Mutations in a nanobody designed against an archaeal DUF5710 domain-containing protein

The starting design was a nanobody modelled against a largely helical face of an archaeal DUF5710 domain-containing protein, which it met with all three CDR loops and part of its framework. These structures and binding effects came from computation, not measurement. Numbering is sequential along each chain.

Target: MTLNYKKSENIFVLKCSFSEKNQAKDTGFHWNPTKKWWWTKNVESASLFSGYANDATLEYLVEELKKIQKNRGF

Starting nanobody: QVQLQESGGGLVQAGGSLRLSCAASGRSISDFPMGWFRQAPGKEREFVAAIYLIGGSTNYADSVKGRFTISRDNAKNTVYLQMNSLKPEDTAVYYCAAIGLDSGGRLARYWGQGTQVTVSS

In silico complex, binder last:
């Protein structure tokens, strides 16, 4: 299982095996039948899979989570 | 640091209901996306439900949709999982999780110790 941020499309992509598809579906990822990948724009959904992210994707997740958590600290 | 303590598990007949609680200390749950996960014997830990910061939106595993409800009470620093119409396949240890950034801005995931739910047929 891998999580990657695709900057050009502003989405998180979760690559997983067929046996793992329910993990993607249940956490709010959407299936793209043409590209054959699970995707979301939701940072909080993507953060559930942060352990499978490369360093660049993790850095982006952290930046976006700072905005979400900082705004609630008003 | 966040410490999470689950409670409310037990033995229940199929069709019954339970409410799990997850009491947090050290940090406010209003700072984190919160979730419930479960692990049955011989199986991997699986997602059950999440409640997010933006809009208070929720996601549920398909296997629990319409039966389980996640909620939070920020004043009590507690997250709940209301479980209705329980089935034997819901038997598992249920774990509460806080997912997001710690006070140092690092990505963190905090787990509780778990609470056993056993659903008899």
């Amino acid at each position: 299982m891998t999580l990657n941020y695709k900057k050009s499309e502003n989405i998180f992509v979760l690559k997983c095996s067929f046996s793992e598809k329910n993990q993607a579906k249940d956490t709010g990822f959407h299936w793209n039948p043409t590209k054959k990948w699970w995707w979301t724009k939701n940072v909080e959904s993507a953060s559930l899979f942060s352990g499978y992210a490369n360093d660049a994707t993790l850095e982006y997740l952290v930046e976006e989570l700072k905005k979400i958590q900082k705004n609630r600290g008003f | 640091q966040v410490q999470l303590q689950e409670s409310g598990g037990g033995l229940v007949q199929a069709g019954g209901s339970l409410r799990l609680s997850c009491a947090a200390s050290g940090r406010s749950i209003s700072d984190f996306p919160m979730g419930w996960f479960r692990q049955a014997p011989g199986k991997e830990r699986e997602f059950v439900a999440a409640i997010y910061l933006i809009g208070g939106s929720t996601n549920y595993a398909d296997s629990v949709k319409g039966r389980f409800t996640i909620s939070r009470d920020n004043a009590k620093n507690t997250v709940y999982l209301q479980m209705n119409s329980l089935k034997p396949e819901d038997t598992a240890v249920y774990y509460c999780a806080a997912i997001g950034l710690d006070s140092g801005g690092r990505l963190a995931r905090y787990w509780g110790q778990g609470t056993q739910v056993t659903v008899s047929s």

CDR1 and CDR2 gathered around target Glu44 and the helix bearing Ile68, Gln69 and Arg72. CDR3 lay across a hydrophobic patch of target Leu48, Leu58, Val62 and Leu65, while the framework reached target Lys25, Asp26 and Thr27. Each candidate was built on, and compared with, the best design so far, called the template. All mutations were in the nanobody.

The first candidate carried L101T/R109N in CDR3. Leu101 had packed against target Val62, Leu65, Lys66 and Gln69, and Arg109 had hydrogen-bonded to the backbone of target Leu48. It was predicted to bind worse. Thr101 touched Lys66 and bonded to Gln69 but left the hydrophobic pair, and Asn109 only grazed target Ser50. Both side chains probably lacked reach.

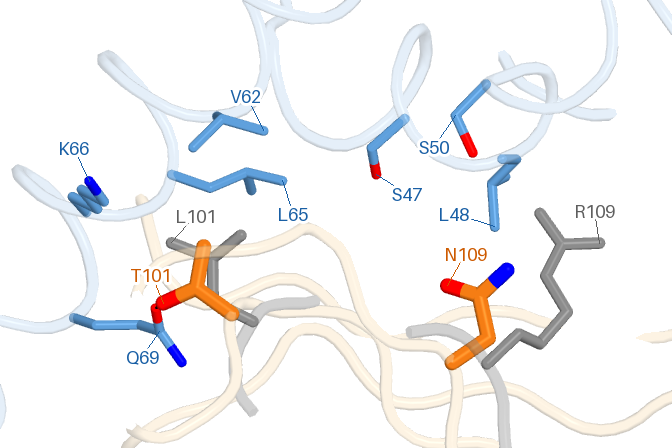
L101T/R109N near target Leu48, Ser50, Val62, Leu65, Lys66 and Gln69, with old side chains gray, new ones orange and target residues blue. Dashes in these pictures mark polar contacts in a single prediction; the text goes by what most predictions agree on, which may be fewer bonds.

I54V/N59D/L101P altered Leu101 along with two CDR2 residues: Ile54, which rested on target Ile68, and Asn59, which bonded to the backbone of target Thr27. Predicted binding was worse, and no reliable pose emerged. Proline lacks a backbone NH and restricts a loop, but any of the three mutations could have contributed.

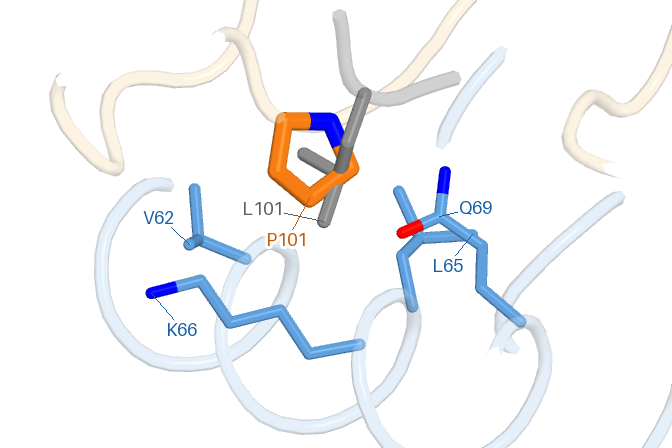
L101P beside target Val62, Leu65, Lys66 and Gln69.

N59I/L107M replaced Asn59, at target Thr27, and CDR3 Leu107, which sat on target Leu58, Val62 and Leu65. This candidate was predicted to bind better and became the template. Ile59 gave up the hydrogen bond but still packed on Thr27, while Met107 kept leucine's partners and added target Ser50. A longer, flexible side chain may have filled the patch more fully, although neither mutation was tested alone.

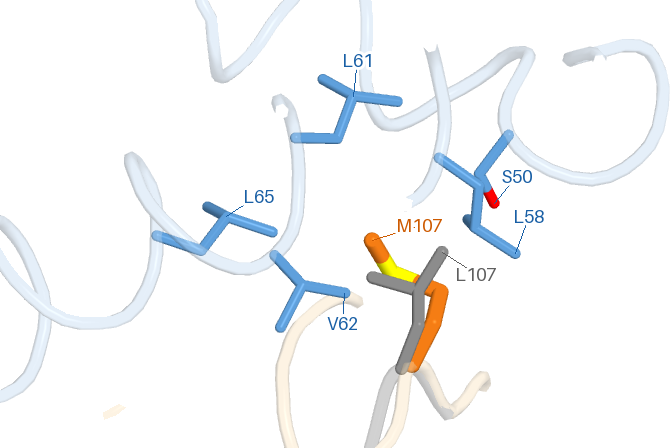
L107M among target Ser50, Leu58, Leu61, Val62 and Leu65.

In CDR2, Y52W/L53N changed Tyr52, which packed on target Asn42, Glu44 and Ser45 and hydrogen-bonded to Ser45, and Leu53, which lay against target Ile68, Gln69 and Arg72. Much worse binding was predicted. Trp52 reached target Leu48 but made no bond to Ser45, and Asn53 retained only the backbone bond to Glu44. Nanobody Leu101 also lost target Gln69, suggesting that reduced packing on that helix had unsettled another loop.

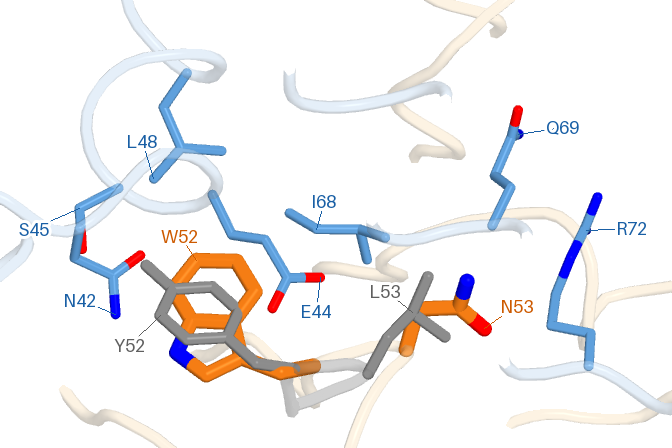
Y52W/L53N with target Asn42, Glu44, Ser45, Leu48, Ile68, Gln69 and Arg72.

Y52L/G105E removed the same tyrosine ring from target Asn42, Glu44 and Ser45, and replaced a CDR3 glycine that brushed target Val62 and Lys66. The pair was predicted to bind worse. Glu105 formed a salt bridge with Lys66, but Leu52 touched only Glu44. The new charge pair apparently could not offset the loss of the ring or of glycine's flexibility.

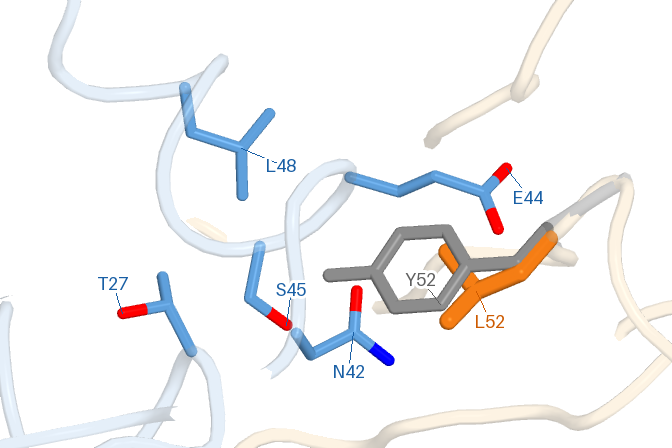
Y52L near target Thr27, Asn42, Glu44, Ser45 and Leu48.

I54T acted alone on the isoleucine that packed against target Ile68 and bonded through its backbone to target Glu44. It was predicted to bind far worse. The backbone bond survived, but the Ile68 contact vanished, as did those of nanobody Tyr52 and Leu101 with target Ser45 and Gln69, respectively (the former only in its packing). Threonine was probably too small and polar to anchor the loop.

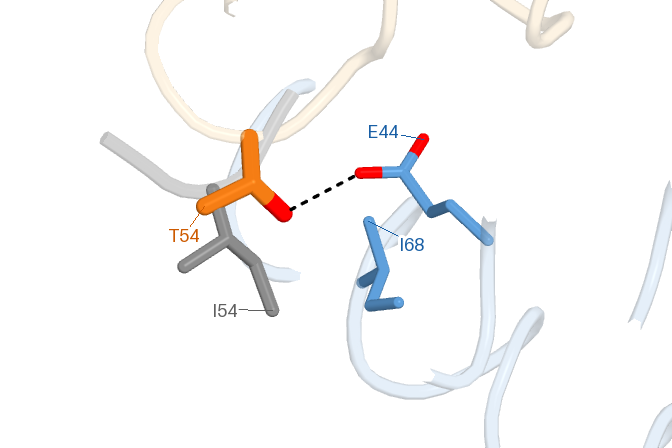
I54T beside target Glu44 and Ile68.

S30W/I99M/G100L involved CDR1 Ser30, lightly touching target Arg72, CDR3 Ile99, packed on target Ser47 and Leu48, and Gly100, skimming target Leu65 and Gln69. The prediction was for much worse binding, with no dependable placement of the nanobody. Two small residues had become bulky, so crowding was plausible.

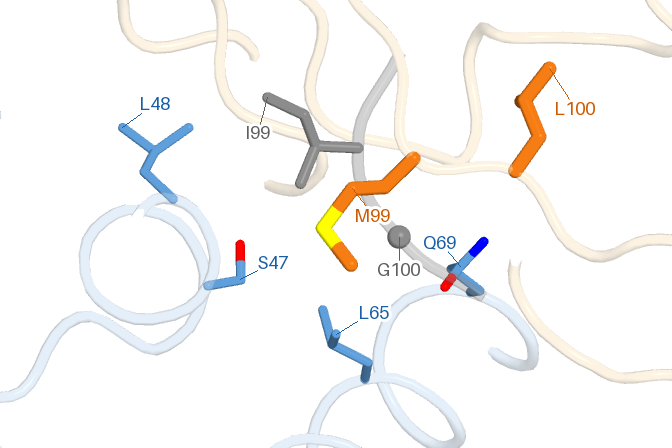
I99M/G100L overlaid on the template's pose, with target Ser47, Leu48, Leu65 and Gln69.

G100S changed only that glycine, which had scarcely met target Leu65 and Gln69. Predicted binding became far worse. Ser100 found no lasting partner, and neighbouring Leu101 lost both of those target residues. Glycine likely allowed a backbone shape or close approach that positioned the leucine.

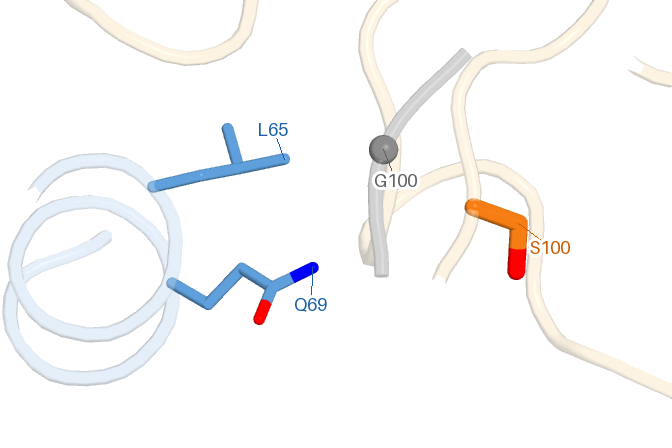
G100S near target Leu65 and Gln69.

F32T replaced a CDR1 phenylalanine in marginal contact with target Gln69. The candidate was predicted to bind much worse and could not be placed with confidence. So faint a contact did not explain this; the ring may instead have supported the nanobody's own loops.

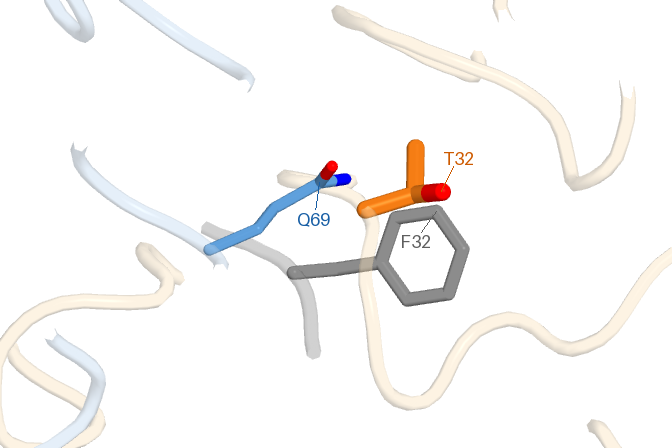
F32T beside target Gln69.

D31L/I99V/L101H combined mutations at CDR1 Asp31, whose backbone bonded to target Gln69, Ile99, on target Ser47 and Leu48, and Leu101, on the helix from target Val62 to Gln69. Far worse binding was predicted, without a trustworthy pose. A shorter residue at 99 and a polar one at 101 may have weakened hydrophobic packing, but the effects were not separable.

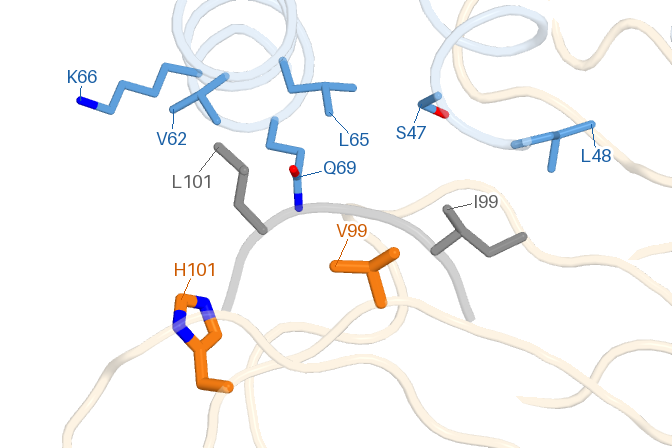
I99V/L101H overlaid on the template's pose, with target Ser47, Leu48, Val62, Leu65, Lys66 and Gln69.

P33I exchanged the CDR1 proline that packed against target Glu44. It was predicted to bind better and was carried forward as the template. Ile33 kept that contact, while nanobody Ile99 lost target Leu48, Tyr52 stopped packing on target Ser45, and Leu101 lost its bond to target Gln69. The contacts therefore did not account for the gain; isoleucine perhaps fitted more snugly or relaxed the loop.

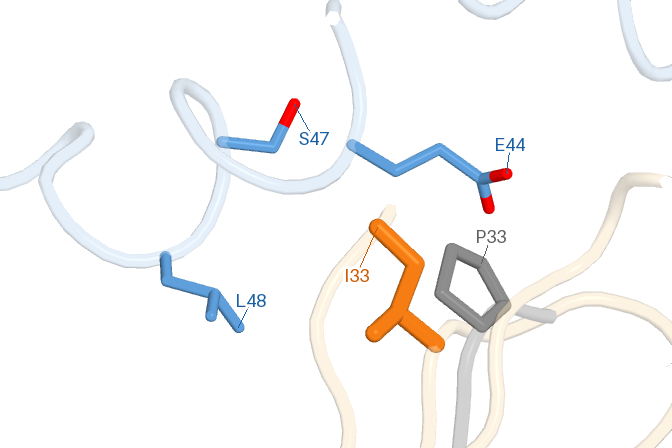
P33I with target Glu44, Ser47 and Leu48.

I33N/G100R/L101M altered the new isoleucine at target Glu44, the glycine near target Leu65, and the leucine on target Val62, Leu65 and Lys66. This combination was predicted to bind far worse, and its pose was unresolved. Since even serine had been poorly tolerated at 100, arginine there was a likely contributor.

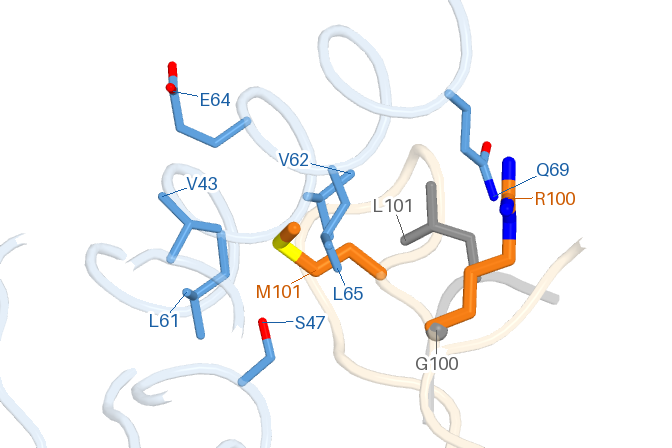
G100R/L101M overlaid on the template's pose, with target Val43, Ser47, Leu61, Val62, Glu64, Leu65 and Gln69.

Y52D/L53A/I59F spanned CDR2, where Tyr52 met target Glu44 and Ser45, Leu53 met target Ile68 and Arg72, and Ile59 met target Thr27. Binding was predicted to be much worse. Asp52 put a negative charge beside Glu44, and Ala53 lost leucine's packing. Phe59 added target Gly28, but nanobody Ala61 left target Asp26. Repulsion and reduced hydrophobic contact probably both mattered.

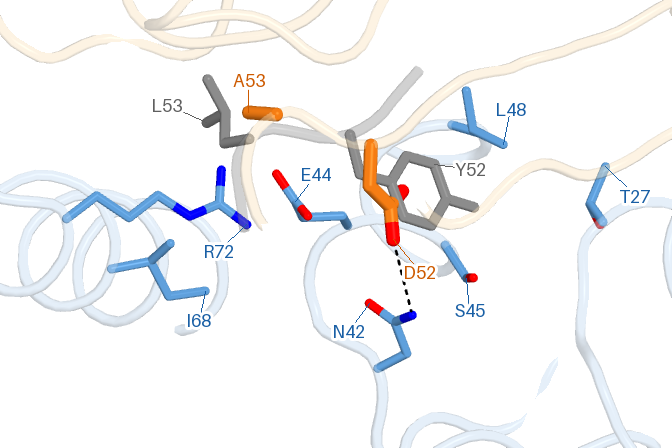
Y52D/L53A near target Asn42, Glu44, Ser45, Ile68 and Arg72.

S30D/L101Q changed Ser30, whose backbone bonded to target Arg72, and Leu101, on target Val62, Leu65 and Lys66. The candidate was predicted to bind far worse, with no convincing pose. Aspartate might in principle pair with the arginine, but polar glutamine seemed ill suited to the hydrophobic patch.

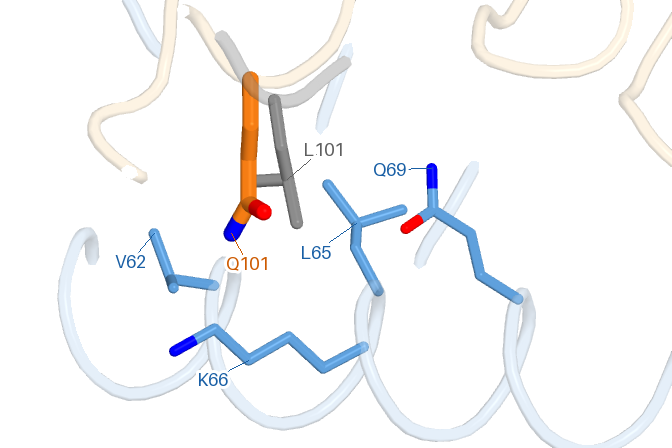
L101Q overlaid on the template's pose, with target Val62, Leu65, Lys66 and Gln69.

I33P/Y52H/I59V restored proline at target Glu44, replaced the tyrosine at Glu44 and Ser45, and shortened the isoleucine at target Thr27. Predicted binding was much worse. All three positions kept their partners, including the hydrogen bond from 52 to Ser45, though nanobody Ser30 lost its bond to target Arg72. The contacts explained little, but undoing P33I probably contributed.

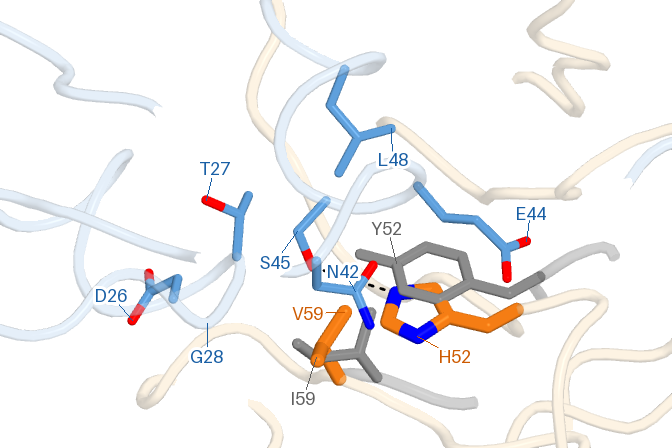
Y52H/I59V with target Asp26, Thr27, Gly28, Asn42, Glu44, Ser45 and Leu48.

Y52V isolated the tyrosine that packed on target Glu44 and bonded to target Ser45. It was predicted to bind far worse, and the model settled on no clear pose. A short, branched side chain presumably could not fill the space left by the ring.

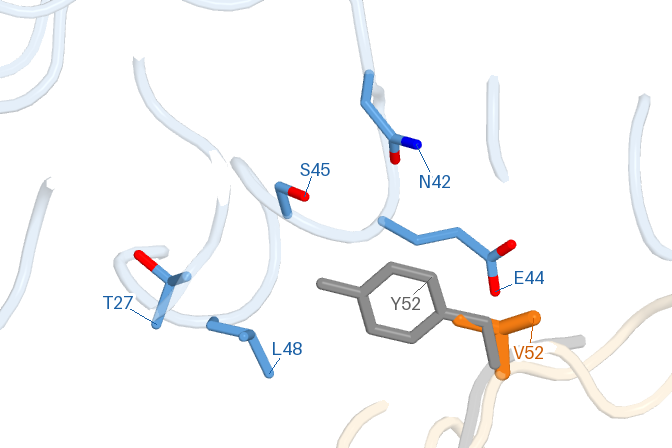
Y52V overlaid on the template's pose, with target Thr27, Asn42, Glu44, Ser45 and Leu48.

In CDR3, I99S/G105L replaced Ile99, on target Ser47, and Gly105, at the edge of target Val62 and Lys66. Much worse binding was predicted, in a different pose. Ser99 made no steady contact, while Leu105 now packed on target Leu48 and bonded to it backbone to backbone. The reshaped loop seemed unable to maintain the original arrangement.

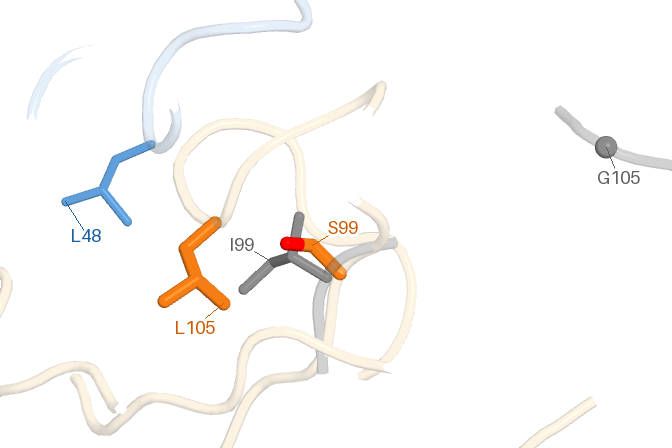
I99S/G105L with target Leu48, the template overlaid on the candidate's pose.

D31L/Y52F/R109H touched all three loops. Asp31 had bonded through its backbone to target Gln69, Tyr52 had met target Glu44 and Ser45, and Arg109 had bonded to the backbone of target Ser47 and Leu48. The candidate was predicted to bind better and became the template. Leu31 kept the backbone bond, Phe52 packed on Glu44 without bonding to Ser45, and His109 hydrogen-bonded to target Ser50. Nanobody Leu53 gained a backbone bond to target Arg72. The ring at 52 thus seemed more important than its hydroxyl, although no single mutation could be credited.

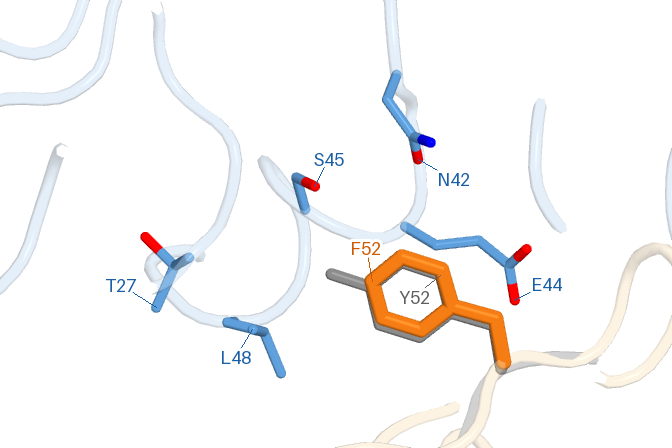
Y52F near target Thr27, Asn42, Glu44, Ser45 and Leu48.

That candidate was the best overall. It carried D31L/P33I/Y52F/N59I/L107M/R109H, had a confidently modelled interface, and was predicted to bind far better than the starting design.

Final nanobody: QVQLQESGGGLVQAGGSLRLSCAASGRSISLFIMGWFRQAPGKEREFVAAIFLIGGSTIYADSVKGRFTISRDNAKNTVYLQMNSLKPEDTAVYYCAAIGLDSGGRMAHYWGQGTQVTVSS

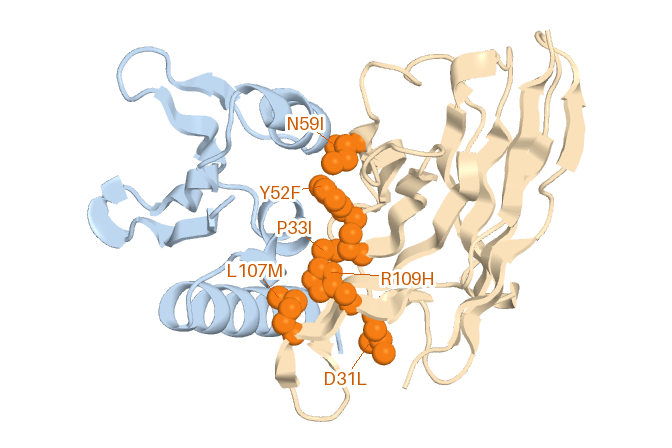
The whole final complex, with the target pale blue, the nanobody pale orange and side chains that differ from the start as orange spheres.

The predictions favored hydrophobic side chains held on well-supported loops. Around target Glu44, they favored nanobody Ile33 and a phenylalanine or tyrosine ring at 52, with Leu53 and Ile54 bonding to Glu44 through their backbones and packing on target Ile68. On the patch from target Leu48 to Leu65, they favored Ile99, Leu101 and Met107, although these were only ever varied in combination. At the margins, the best design placed Ile59 on target Thr27 and His109 at target Ser50, and kept CDR1 backbone bonds to target Gln69 and Arg72 and a salt bridge from framework Asp62 to target Lys25. The predictions argued against small or polar replacements at 53, 54, 99 and 101, a small or acidic residue at 52, and replacing Gly100 or Phe32, which mattered despite making almost no contact with the target.